Designing a nanobody against Arabidopsis At1g01640

A cysteine sits in a surface loop of At1g01640, a BTB/POZ domain-containing protein from Arabidopsis thaliana, just after an isoleucine and a proline. That loop and the nearby helices form the site for a 118-residue nanobody. Every structure and outcome here comes from a computational model, and nothing has been measured in an assay.

The target sequence is: MTEAEQKAAFLGGLVVSFKEQMHTDVLVKPGEEAPPIPTHKAVLAARSKVFRNMLDSDECKTSPEESITLPDLSHDELKSLLEFLYSGNLKAPYNQYRSLYLAADKYDISYLQDVCRNHFIASLSSRNVLDILELASIPCDTILKDAAINHIVKHMEEVVVPMKYETFVQRNPDLSVEITRAYLRETKAKAKDHGAPLNGNTRPRIW

The starting nanobody is: QVQLVESGGALVQPGGSLRLSCAASGFTFSDYSMRWYRQAPGKEREWVAGISSSGSTITYEDSVKGRFTISRDDARNTVYLQMNSLKPEDTAVYYCAAKSYFGRFDYWGQGTQVTVSS

Residues are numbered sequentially along each chain, without an antibody numbering scheme.

What happens if the binder's CDR2 takes two swaps, serine 54 to histidine and threonine 57 to tryptophan? Ser54 rests against target Asp108, and Thr57 grazes target Asp105 and Pro139. The variant underperforms the start in silico. His54 meets target Val50 and hydrogen-bonds to the Lys106 backbone, while Trp57 lies against target Pro139 and Cys140 and bonds to Asp105 and the Pro139 backbone. However, binder Glu46 loses its salt bridge to target Arg181, and binder Glu44 nears the like-charged target Asp174. The larger rings may gain local contacts by shifting the framework unfavorably.

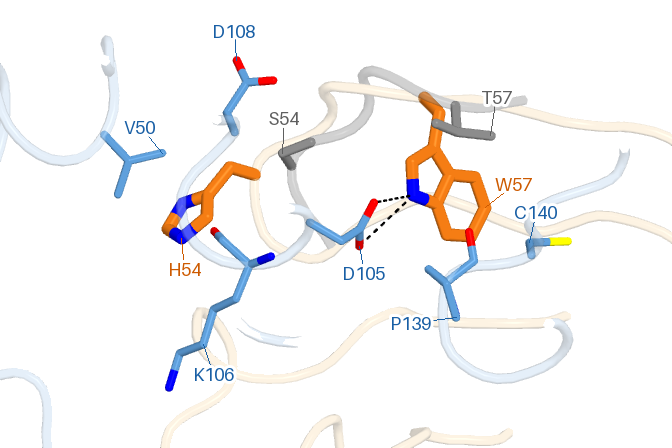
Threonine 57 to tryptophan and serine 54 to histidine near target Val50, Asp105, Lys106, Asp108, Pro139 and Cys140, with old side chains gray, new ones orange and target residues blue. In every panel, a dashed line is a polar contact in that particular model; some don't hold up in repeat predictions, and the text doesn't count them.

How about threonine 59 to serine in CDR2, with serine 100 to threonine in CDR3? Thr59 leans on target Cys140 and Thr142, and Ser100 brushes target Ile138. Predicted affinity is about unchanged, so the starting design stays. Ser59 trades the packing for a hydrogen bond to the target's Cys140 backbone, and Thr100 still only skims Ile138. The small gains and losses may cancel.

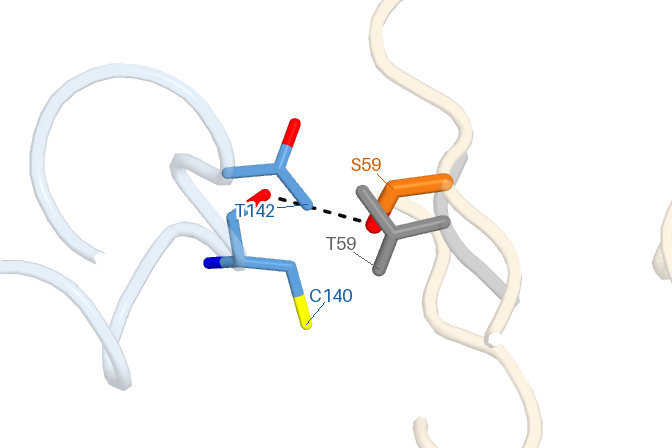
Threonine 59 to serine beside target Cys140 and Thr142.

What follows from serine 54 to glutamine together with tyrosine 101 to threonine? Ser54 touches target Asp108, while Tyr101 in CDR3 nestles among target Leu102, Asp105, Lys106 and Ile138, hydrogen-bonding to Asp105. The pair is expected to reduce affinity greatly. The model cannot place this binder reliably, leaving no new contacts to read. Threonine is probably too short to replace the ring and its distant hydroxyl, though the glutamine may also contribute.

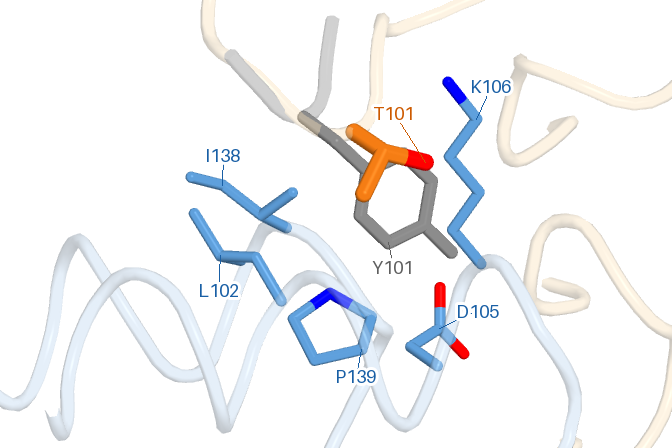
Tyrosine 101 to threonine among target Leu102, Asp105, Lys106, Ile138 and Pro139.

What if threonine 59 to serine comes with arginine 104 to lysine? Thr59 contacts target Cys140 and Thr142, and Arg104 in CDR3 has no lasting partner on the target. This variant is superior by the score and becomes the best design so far. Ser59 again bonds to the target's Cys140 backbone, while Lys104 remains unengaged. The same bond brought no net gain earlier, so the contacts do not explain the difference.

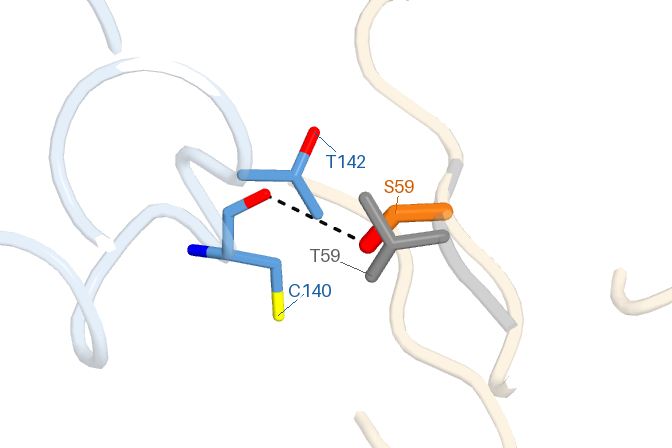
Threonine 59 to serine, with target Cys140 and Thr142.

How does that design respond to aspartate 31 to glutamate, glycine 50 to leucine and serine 100 to valine? Asp31 in CDR1 forms a salt bridge with target Lys106, Gly50 in CDR2 just reaches target Cys140, and Ser100 skims target Ile138. The variant underperforms badly in silico and is dropped. No dependable binding arrangement emerges. All three swaps add bulk, so crowding is plausible, but none can be singled out.

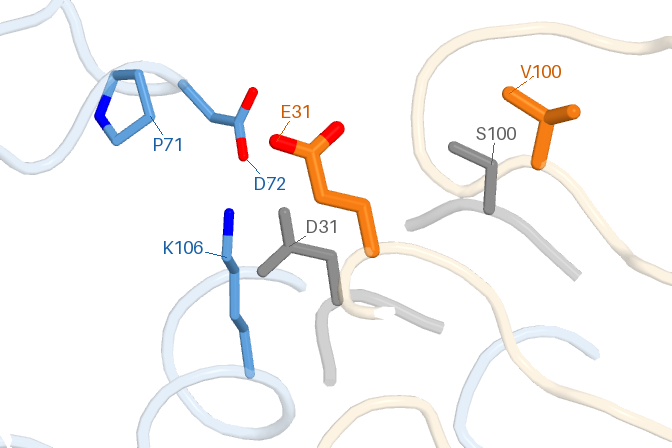
Aspartate 31 to glutamate and serine 100 to valine, with target Pro71, Asp72 and Lys106.

What comes of lysine 99 to phenylalanine and phenylalanine 102 to arginine, both in CDR3? Binder Lys99 lies along target Ile138, and binder Phe102 fits against target Asp72, Ser99, Leu102 and Ala103. By the score, the result is far inferior to the best design so far. Its position on the target is uncertain. Although arginine could in principle pair with Asp72, its charged tip probably suits the leucine and alanine surface poorly. The swap at binder position 99 may share the blame.

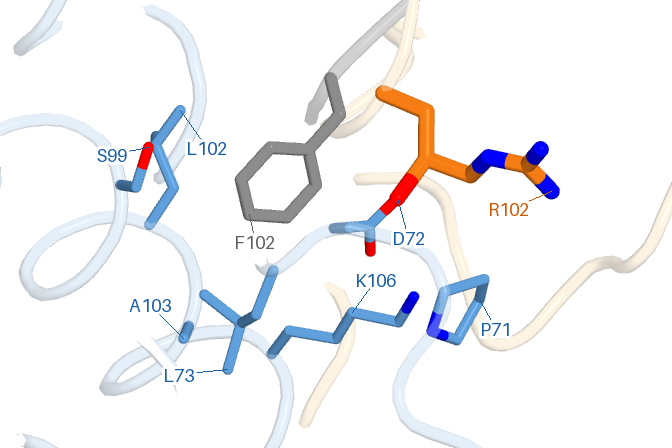
Phenylalanine 102 to arginine near target Asp72, Ser99, Leu102, Ala103 and their neighbors.

Where do serine 33 to valine, glycine 103 to glutamate and lysine 104 to glycine lead? Ser33 in CDR1 hydrogen-bonds to the backbone of target Ile138, and the two CDR3 residues have no consistent contact. Together the swaps are expected to enhance affinity, and all three are carried forward. Val33 only brushes Ile138, and the new CDR3 residues stay unengaged. Binder Ser53 gains a bond to the target's Lys106 backbone as binder Asp31 loses its salt bridge. The loops may settle differently, but the contacts give no clear cause.

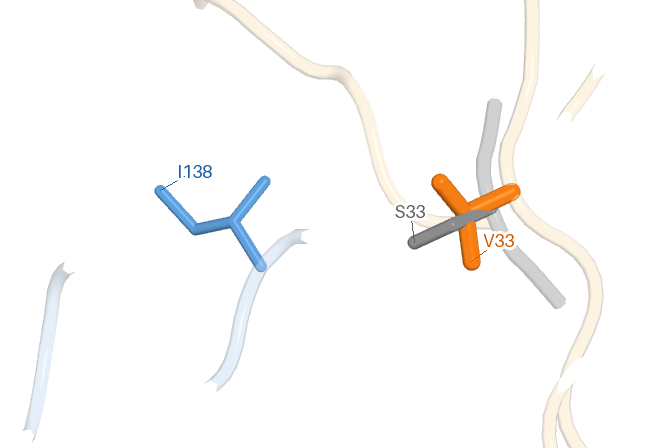
Serine 33 to valine beside target Ile138.

What is the effect of threonine 57 to valine with glutamate 103 to arginine? Thr57 lightly touches target Asp105 and Pro139, while Glu103 has no regular partner. The variant underperforms the best design so far in silico. Val57 keeps the light contacts and Arg103 forms a salt bridge with target Asp72, but binder Ser53 loses its backbone bond. Valine resembles threonine without the hydroxyl, which may be missed beside an aspartate.

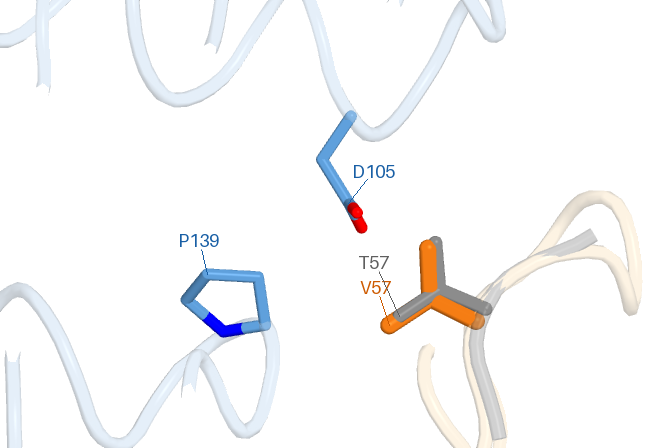
Threonine 57 to valine near target Asp105 and Pro139.

And if glutamate 103 to arginine is paired with serine 30 to aspartate in CDR1? Neither old residue holds a contact with the target. This pair is slightly superior by the score and becomes the best design so far. Neither new residue engages the target steadily, although binder Glu46 regains its salt bridge with target Arg181. Any benefit is probably indirect, and the result casts suspicion on Val57 in the previous variant.

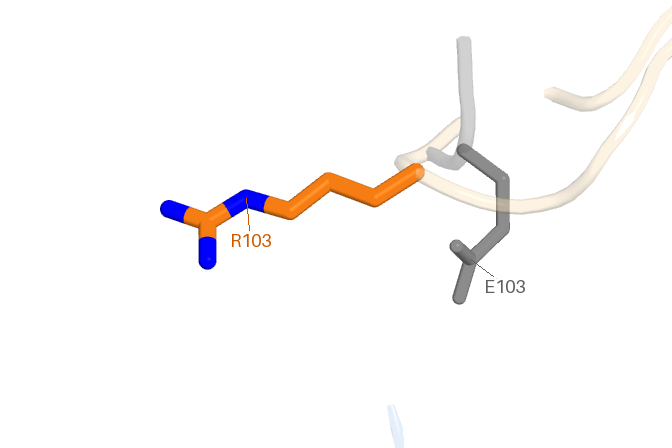
Glutamate 103 to arginine, with no target residue close enough to draw.

What does glycine 50 to tryptophan do alone? Gly50 makes only glancing contact with target Cys140. The swap is expected to reduce affinity sharply. Trp50 presses against Cys140, but binder Arg35 and Trp47 both lose that cysteine, and the Glu46 salt bridge breaks. The large ring seems to displace its neighbors, which also fits the poor showing of the variant containing Leu50.

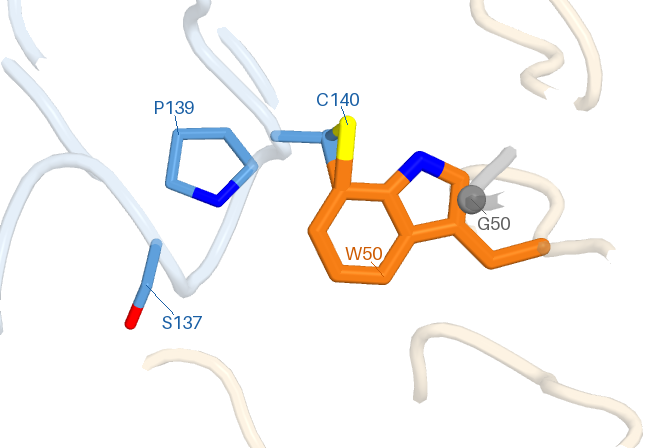
Glycine 50 to tryptophan beside target Ser137, Pro139 and Cys140.

How do aspartate 30 to serine, serine 56 to lysine and arginine 103 to glutamate fare? Of these, only Ser56 in CDR2 engages the target, through a hydrogen bond to Asp108. The combination is inferior by the score and is set aside. Lys56 touches Asp108 without forming a salt bridge, Glu103 approaches the like-charged target Asp72, and binder Ser59 loses its backbone bond. Lost hydrogen bonds and repulsion could both contribute.

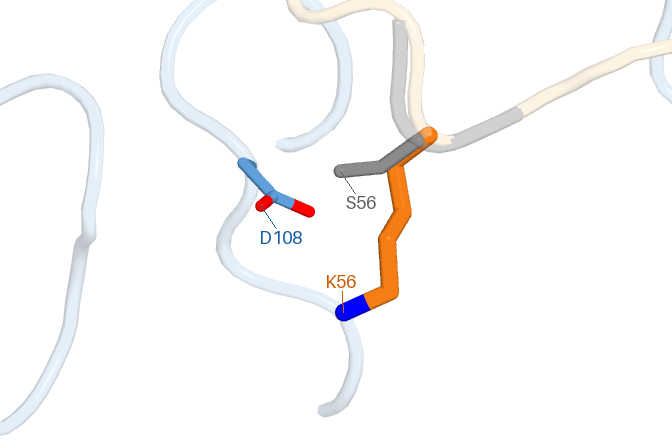
Serine 56 to lysine next to target Asp108.

What about aspartate 30 to serine with arginine 103 to serine? Neither Asp30 nor Arg103 has a persistent target contact. The variant ties in silico with the best design so far, which is retained. The serines find no partners either, suggesting that neither charge is essential.

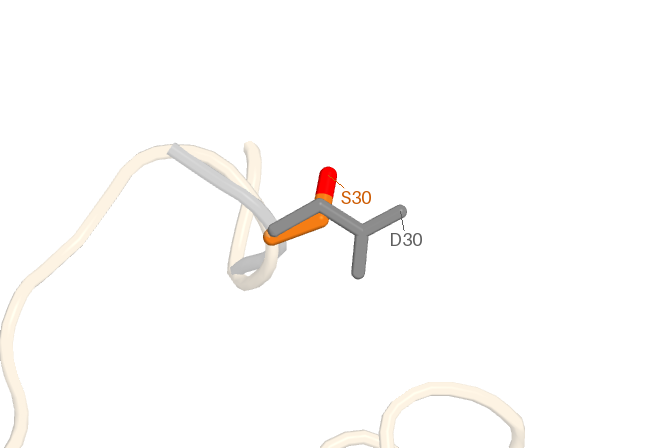
Aspartate 30 to serine, with no target residue near enough to show.

Does anything change with aspartate 30 to serine, arginine 103 to glutamate and phenylalanine 105 to tyrosine? Like the other two, Phe105 in CDR3 makes no sustained target contact. Predicted affinity stays about level, and the swaps are not adopted. Ser30 and Tyr105 are unengaged, and Glu103 again sits near target Asp72. That repulsion appears tolerable, making Lys56 the likelier cause of the earlier decline.

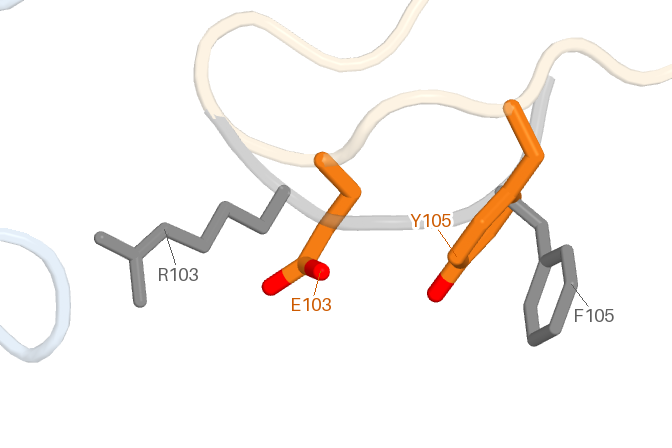
Arginine 103 to glutamate and phenylalanine 105 to tyrosine, with no target residue in drawing range.

What results from aspartate 31 to tryptophan? Asp31 rests against target Lys106. This single swap is expected to reduce affinity. Trp31 keeps that contact and adds one with target Pro71, but the extra surface apparently does not make up for removing a small, negative side chain beside a lysine.

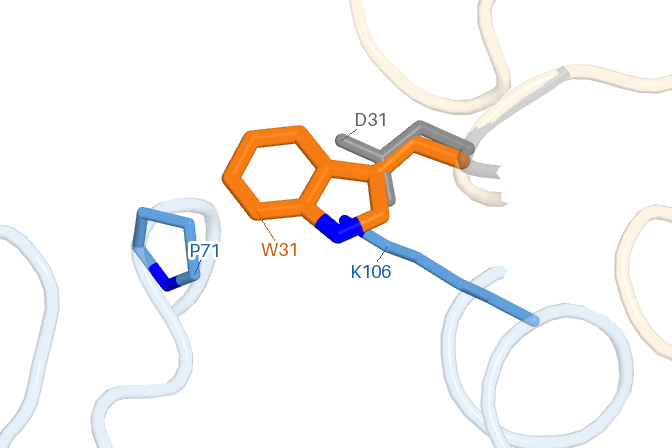
Aspartate 31 to tryptophan near target Pro71 and Lys106.

The best design overall is the variant that introduced Asp30 and Arg103, and it also carries Val33, Ser59 and Gly104. It far outperforms the start in silico, and its interface is modelled with confidence.

Its sequence is: QVQLVESGGALVQPGGSLRLSCAASGFTFDDYVMRWYRQAPGKEREWVAGISSSGSTISYEDSVKGRFTISRDDARNTVYLQMNSLKPEDTAVYYCAAKSYFRGFDYWGQGTQVTVSS

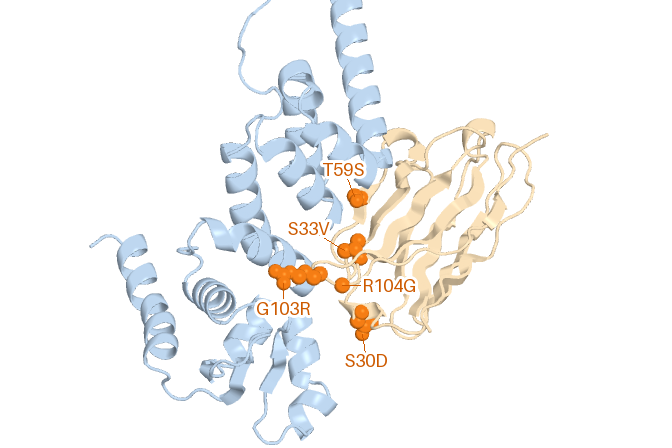
The whole final complex, with the target pale blue, the binder pale orange and side chains that differ from the start as orange spheres.

The predictions favor a binder that keeps two aromatic residues in CDR3: Tyr101 against target Leu102, Asp105 and Lys106, and Phe102 against target Asp72, Ser99, Leu102 and Ala103. Their importance is inferred, since each is replaced only alongside another swap. At the target's cysteine loop, binder Lys99 lies on Ile138, while binder Arg35 and Trp47 meet Cys140, with Gly50 apparently leaving them room. Arg35 also bonds to the target's backbone at Ser137 and Ile138.

In CDR2, the modelled interface favors small hydroxyl side chains, with Ser56 bonding to target Asp108, Thr57 to target Asp105 and Ser59 to the target's Cys140 backbone. Acidic residues suit binder position 31, beside target Lys106, and framework position 46, opposite target Arg181. Binder positions 30, 103 and 104 accept varied side chains. The predictions argue against tryptophan at 31 or 50 and, less certainly, against larger residues at 54, 56 and 57, where a new contact can come at the cost of existing ones.